The starting design was a nanobody that sat against a NUDIX family hydrolase from Butyrivibrio crossotus, bridging a helical surface and a strand near the enzyme's N-terminus.

Target sequence: MQIEIEIDNYISFDTFKERKAARAIIKDGDRFLLVRGPEGDFKFPGGGQENGENLSKTLCREVMEETGYEIAGGTIRDFGTVKELRKKTGTVVMLSHYFTCCVTGKSEVHNGDYVPVWLTLKEAFAINSGIKDYEKFPWVLRENYVMEYLLHNRHV

Starting nanobody: EVQLVESGGGLVQPGGSLTLSCAASGFIPSYNNKAWYRQAPGKKRELVAGINFNDIEDYMDSVKGRFTISRDNAKNSVYLQMNSLRAEDTAVYYCATPRGRITTGLAEEYFDLWGQGTLVTVSS

Here is the predicted structure of the unmutated complex.
Amino acid sequence: MQIEIEIDNYISFDTFKERKAARAIIKDGDRFLLVRGPEGDFKFPGGGQENGENLSKTLCREVMEETGYEIAGGTIRDFGTVKELRKKTGTVVMLSHYFTCCVTGKSEVHNGDYVPVWLTLKEAFAINSGIKDYEKFPWVLRENYVMEYLLHNRHV
Amino acid sequence: EVQLVESGGGLVQPGGSLTLSCAASGFIPSYNNKAWYRQAPGKKRELVAGINFNDIEDYMDSVKGRFTISRDNAKNSVYLQMNSLRAEDTAVYYCATPRGRITTGLAEEYFDLWGQGTLVTVSS
Repeated sequence: MQIEIEIDNYISFDTFKERKAARAIIKDGDRFLLVRGPEGDFKFPGGGQENGENLSKTLCREVMEETGYEIAGGTIRDFGTVKELRKKTGTVVMLSHYFTCCVTGKSEVHNGDYVPVWLTLKEAFAINSGIKDYEKFPWVLRENYVMEYLLHNRHV
Repeated sequence: EVQLVESGGGLVQPGGSLTLSCAASGFIPSYNNKAWYRQAPGKKRELVAGINFNDIEDYMDSVKGRFTISRDNAKNSVYLQMNSLRAEDTAVYYCATPRGRITTGLAEEYFDLWGQGTLVTVSS
């Protein structure tokens, strides 16, 4: 899966600062490990790469920080990428790498802004689809694309 | 393997109406922009109507007030209601959508998946 999302309809020859992110697709039966944000939206656990990290390290760190789960070793596999272009926020391009992976255990690590939840993608997609202001909430468009892709492409 | 299939074209008298439909044979993200283009013989293909992921509609000037674009995201389908048809509306009508891109714009370069077209003939 490779997709480009352009919110502000911006095409430029300007130099973009690229920022990478790692995001986790973790399922158990028909339910996926998601996080609920302050806006009531659901997203896959993940976030931006920090200095000195490869994407696997970013993935493990973000999943632990946001959910308290540990990623099981040797289970990380490439799923796809989403490229986001935002004109209004300057020349930053976000390149999100999505990985399928499994989790083993949960620690007592606490995060105040996100609530981990096991939810079907159908339920999460339906709730997110009620959020229509994609200029204000551009990550909802990204996450909804990935959720809808997974719902339609069962052999992925 | 995803295909767009247009339907609803045909022969109609001036002043008549037609509804064009476009369905996908596979996965198309429901948030993708969708558009209808048309091409008359010997002319360049031109945008007729478009609808973006925020349901904002855009129309070429000559069809404003006569044509209405709509979509059903649950069926991943797009429609063109054509009223008060004129001889100048005679063309092959194409449904189009981006395959690997979601944008707020309706520029033709973003549409990389096209149907085979459906013929609309407005007889004089």

Residues are numbered sequentially along each chain, not by an antibody scheme. All structures and outcomes were computed, and none was measured in the laboratory.

In the binder's CDR1, Phe27 lay against target Glu148, Tyr149 and His152, Pro29 met target Tyr145, Ser30 hydrogen-bonded to target Glu148, and Tyr31 rested on target Phe125 and Asn144. In CDR2, Phe53 and Asn54 leaned on target Tyr134. CDR3 ran alongside the target strand, pairing the backbones of Gly100, Ile102 and Thr104 with those of target Glu4 and Glu6, while Arg101 formed a salt bridge to Glu4.

The first variant combined Phe27 to Lys with Ile102 to Tyr, and predicted binding was far weaker. It could not be placed reliably on the target. Lysine removed an aromatic ring from the helical surface, while tyrosine added bulk where isoleucine had fitted against target Ile5 and Tyr145; either could have been responsible.

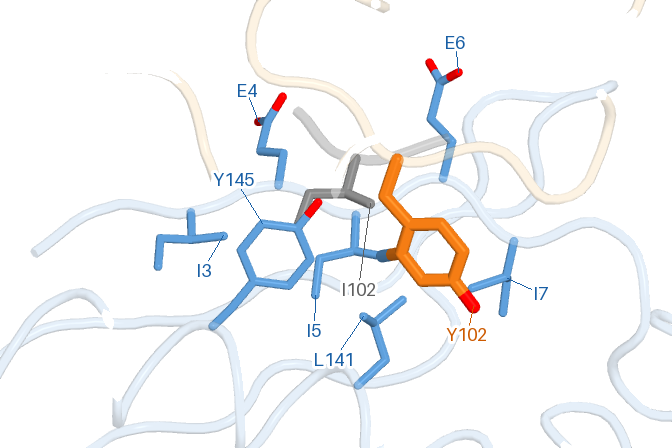
Ile102 to Tyr near target Ile5 and Tyr145, with the old side chain in gray, the new one in orange and target residues in blue. These views use one predicted model apiece and draw its polar contacts as dashes; the text counts only contacts that most of the models share.

Phe53 to Tyr with Thr103 to His left the prediction essentially unchanged, and the parent sequence was retained. His103 gained a hydrogen bond to target Glu6, which threonine had only grazed, but Tyr53 lost contact with target Leu141. CDR3 also gave up packing against target Ile7 and Tyr145, so gains and losses may have cancelled.

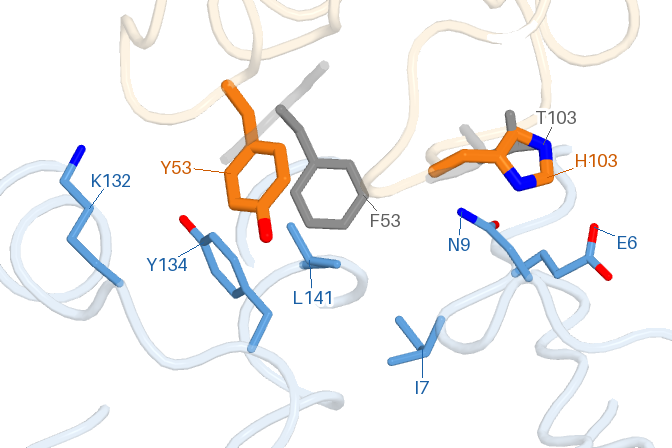
Phe53 to Tyr and Thr103 to His, with target Glu6, Tyr134 and Leu141.

A variant carrying Asn54 to Tyr and Thr103 to Tyr underperformed in silico. Both substitutions introduced large rings, one beside target Tyr134 and the other near target Glu6. Without a dependable model of the complex, the loss could not be traced to either.

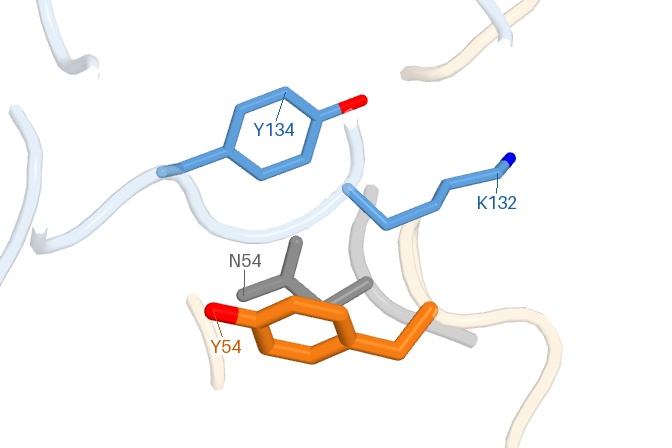
Asn54 to Tyr beside target Lys132 and Tyr134.

With Pro29 to Ala and Asn32 to Ser, the modelled interface improved, and this variant became the parent sequence. Ala29 kept the contact with target Tyr145, and position 32 had no steady partner before or after. Nearby, binder Tyr31 gained a hydrogen bond to the backbone of target Leu141. The pair may have let CDR1 settle differently, although their contributions were not separated.

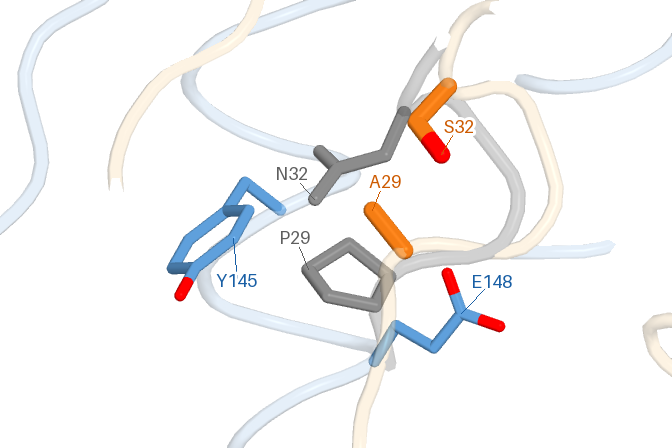
Pro29 to Ala and Asn32 to Ser, with target Tyr145 and Glu148.

Gly26 to Lys together with Tyr31 to Pro came out far behind in the prediction, with no credible binding mode. In the parent sequence, Gly26 only brushed target His152, whereas Tyr31 nestled among target Leu141, Asn144 and Tyr145 and hydrogen-bonded to the helix backbone. Proline could supply neither the aromatic ring nor the hydroxyl, making it the likelier cause.

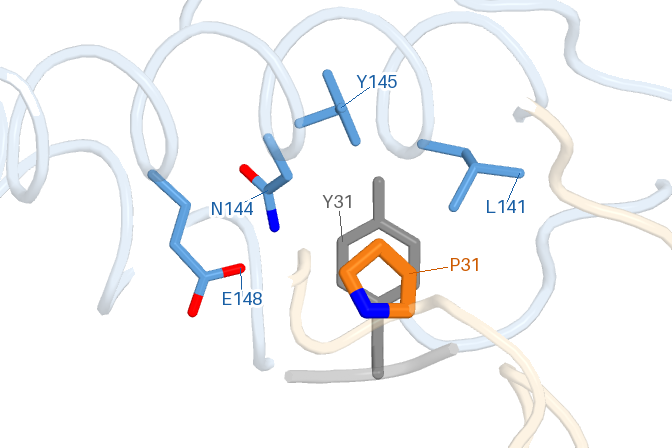
Tyr31 to Pro among target Leu141, Asn144 and Tyr145.

Predicted affinity was much lower for Ser30 to Arg with Arg101 to Pro, and the placement became uncertain. Ser30 had held target Glu148 through both backbone and hydroxyl, and Arg101 had formed salt bridges with target Glu4 and Glu6. The variant gave up that hydroxyl and the charge at position 101, and proline may also have distorted the paired strand.

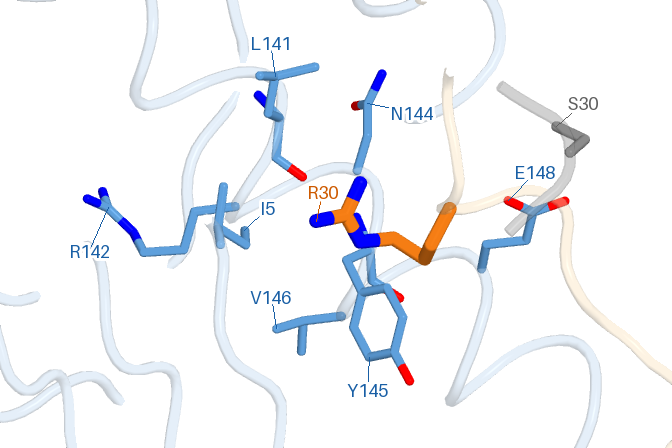
Ser30 to Arg, laid onto the parent's pose, near target Asn144, Tyr145 and Glu148.

When Ser30 to Gly was paired with Tyr31 to Glu, the modelled interface deteriorated. No reliable complex emerged. Both side chains that had hydrogen-bonded to the target helix were gone, and the new carboxylate may have been unwelcome near target Leu141 and the acidic Glu148.

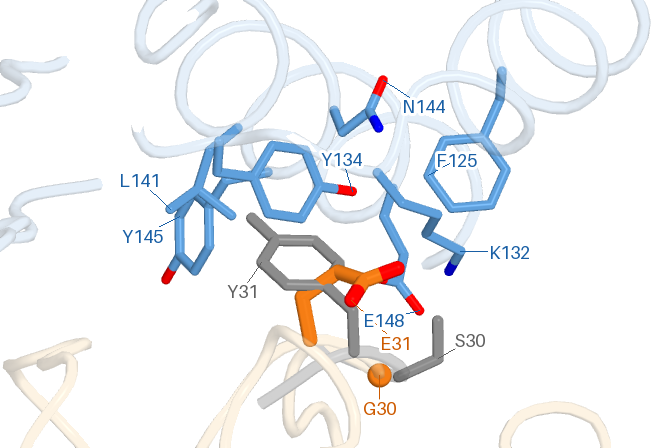
Ser30 to Gly and Tyr31 to Glu, with target Leu141, Tyr145 and Glu148.

Ser30 to Leu with Thr103 to Asn underperformed severely in silico and yielded no trustworthy placement. Thr103 had scarcely reached target Glu6, so suspicion fell mainly on leucine, whose side chain could not replace the serine's hydrogen bond to target Glu148.

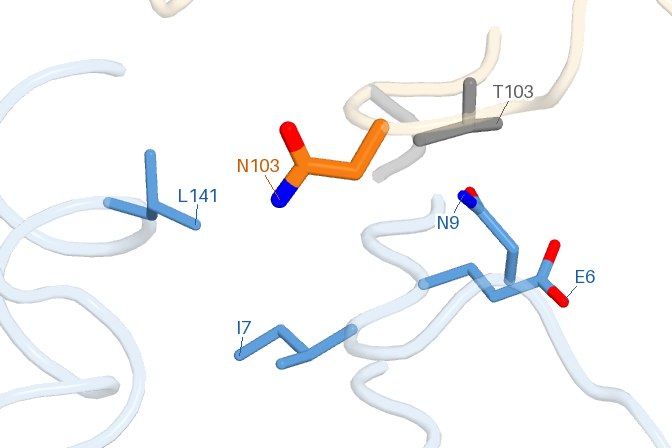
Thr103 to Asn near target Glu6, Ile7 and Asn9.

For Ser30 to Ile with Tyr110 to Gln, predicted binding was weaker. Ile30 kept the backbone hydrogen bond to target Glu148 and lay against it and target Phe125, but the side-chain bond disappeared, as did the bonds from binder Tyr31 to the helix backbone. Gln110 lost only a glancing contact with target Glu6. Added hydrophobic contact apparently did not compensate for the polar interactions.

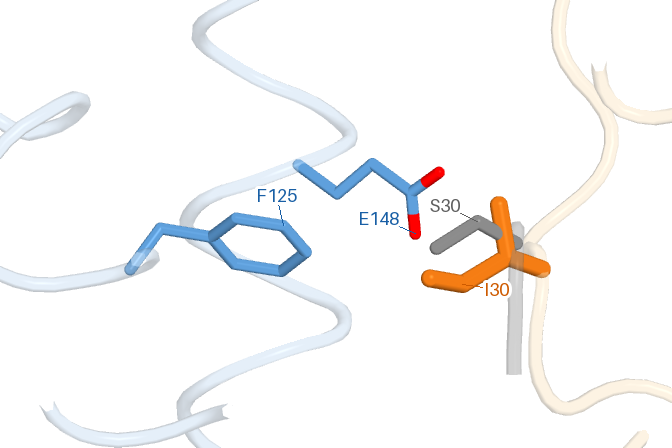
Ser30 to Ile beside target Phe125 and Glu148.

Phe53 to Tyr with Thr104 to Ser came out ahead in the prediction, and both substitutions were carried forward. This time Tyr53 retained contact with both target Tyr134 and Leu141. Ser104 preserved the backbone pairing with target Glu6, moved its packing from target Ile7 to Asp8, and added a hydrogen bond to the backbone of target Asn9. Binder Asp55 also gained a salt bridge to target Lys132. Since Tyr53 had earlier appeared in a neutral pair, serine may have mattered more, although the backgrounds differed.

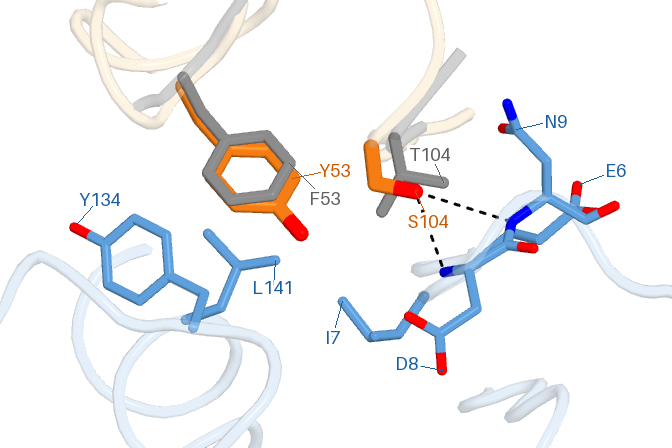
Phe53 to Tyr and Thr104 to Ser, with target Asp8, Asn9, Tyr134 and Leu141.

After Phe27 to Thr and Asn54 to Tyr, the modelled interface deteriorated sharply, leaving no well-defined complex. Phe27 had spanned target Tyr145, Glu148, Tyr149 and His152, a surface probably too broad for threonine. Asn54 had merely skimmed the target loop from Lys132 to Tyr134 and had less to lose.

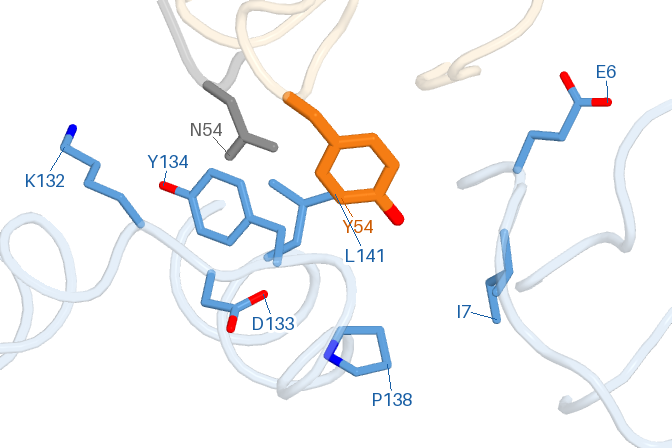
Asn54 to Tyr near target Lys132, Asp133 and Tyr134.

Ser30 to Ala with Tyr53 to Ala gave far lower predicted affinity, and the binder could not be positioned with confidence. The truncations removed the hydroxyl directed at target Glu148 and the ring covering target Tyr134 and Leu141, plausibly loosening CDR1 and CDR2 at once.

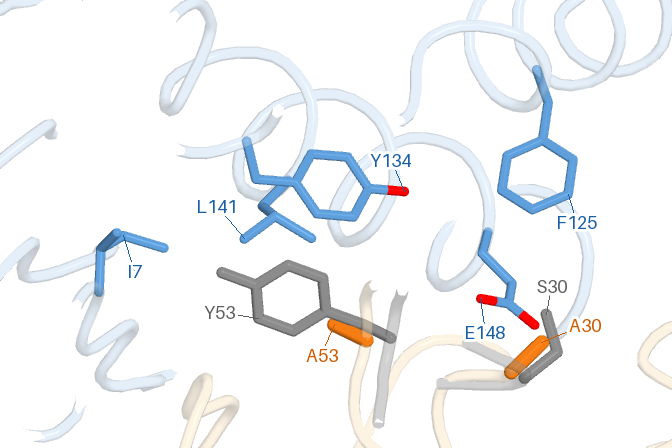
Ser30 to Ala and Tyr53 to Ala, with target Tyr134, Leu141 and Glu148.

The combination of Asn54 to Asp and Arg101 to Glu fell far behind in the prediction. Arg101 had lain against target Glu4 and formed a salt bridge with target Glu6, so reversing its charge probably caused repulsion. Asp54 may likewise have faced target Asp133, but no reliable structure was available to check either idea.

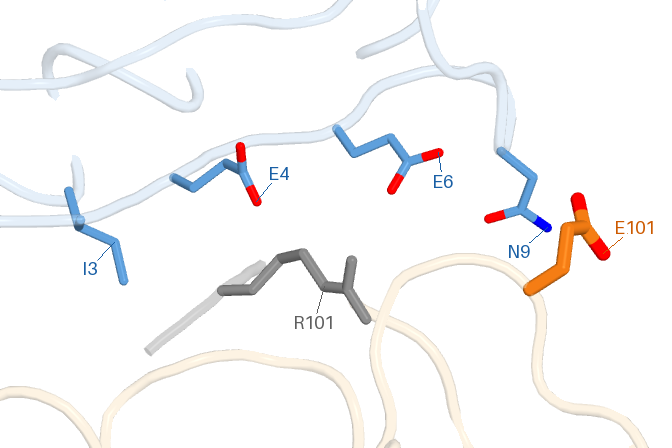
Arg101 to Glu, laid onto the parent's pose, near target Glu4 and Glu6.

Asn54 to Tyr with Gly100 to Asn outperformed the parent sequence in silico and replaced it. Tyr54 settled against target Tyr134, where asparagine had made only marginal contact. The backbone of position 100 switched partners from target Glu4 to Glu6, suggesting a shift in strand register. Meanwhile, Arg101 lost its packing on target Glu4, and Ser104 its bond to the backbone of target Asp8. Tyr54 had also appeared in two unfavorable variants, so its value seemed to depend on the accompanying sequence.

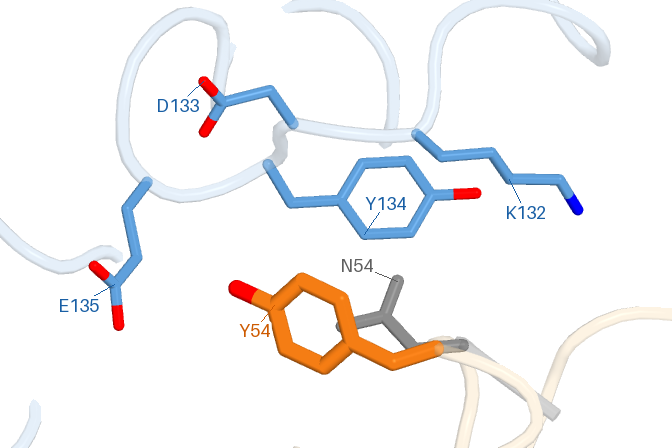
Asn54 to Tyr beside the target loop from Lys132 to Glu135.

Tyr31 to Ile with Thr103 to Ile weakened predicted binding. Ile31 touched only target Leu141, losing target Asn144 and Tyr145 and the hydrogen bonds to the helix backbone. Thr103 had by now acquired a hydrogen bond to target Asp8, whereas Ile103 found no steady partner. Both lost hydroxyls may have contributed.

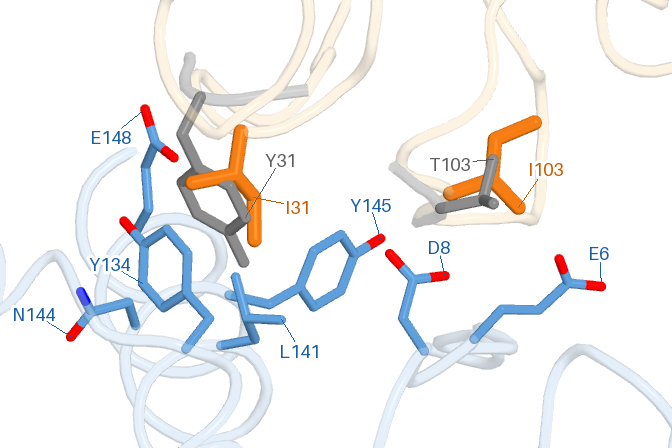
Tyr31 to Ile and Thr103 to Ile, with target Asp8, Leu141, Asn144 and Tyr145.

The best design therefore carried Pro29 to Ala, Asn32 to Ser, Phe53 to Tyr, Asn54 to Tyr, Gly100 to Asn and Thr104 to Ser. Its predicted binding was far stronger than that of the starting design, although the interface was modelled with only moderate confidence.

Final nanobody: EVQLVESGGGLVQPGGSLTLSCAASGFIASYSNKAWYRQAPGKKRELVAGINYYDIEDYMDSVKGRFTISRDNAKNSVYLQMNSLRAEDTAVYYCATPRNRITSGLAEEYFDLWGQGTLVTVSS

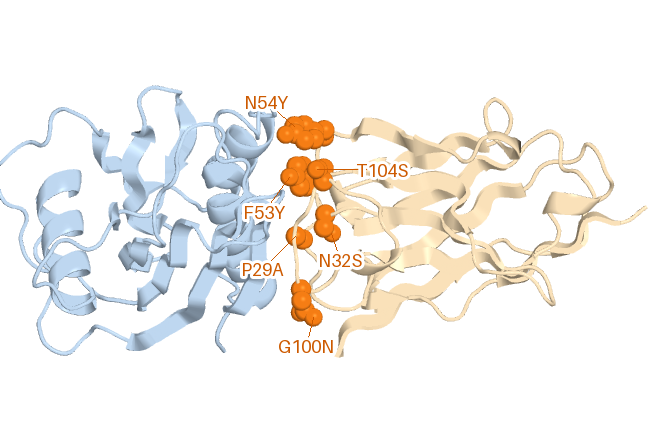
The final complex, with the target in pale blue, the binder in pale orange and side chains that differ from the start as orange spheres.

Because substitutions came in pairs, preferences at single positions remained inferences. On the target's helical surface, the predictions favored a binder with an aromatic ring at position 27, alanine at 29 together with serine at 32, serine at 30 to bond with target Glu148, and tyrosine at 31 to combine packing with hydrogen bonds. In CDR2 they favored tyrosines at 53 and 54 against target Tyr134, with Asp55 opposite target Lys132. Along the acidic strand, they favored backbone pairing through Asn100 and the hydrophobic Ile102, a positive charge at 101, and small hydroxyl side chains at 103 and 104, with Arg101 and Thr103 engaging target Asp8. They disfavored variants that replaced Ser30, removed the rings at 27, 31 or 53, or put proline or an acid at 101.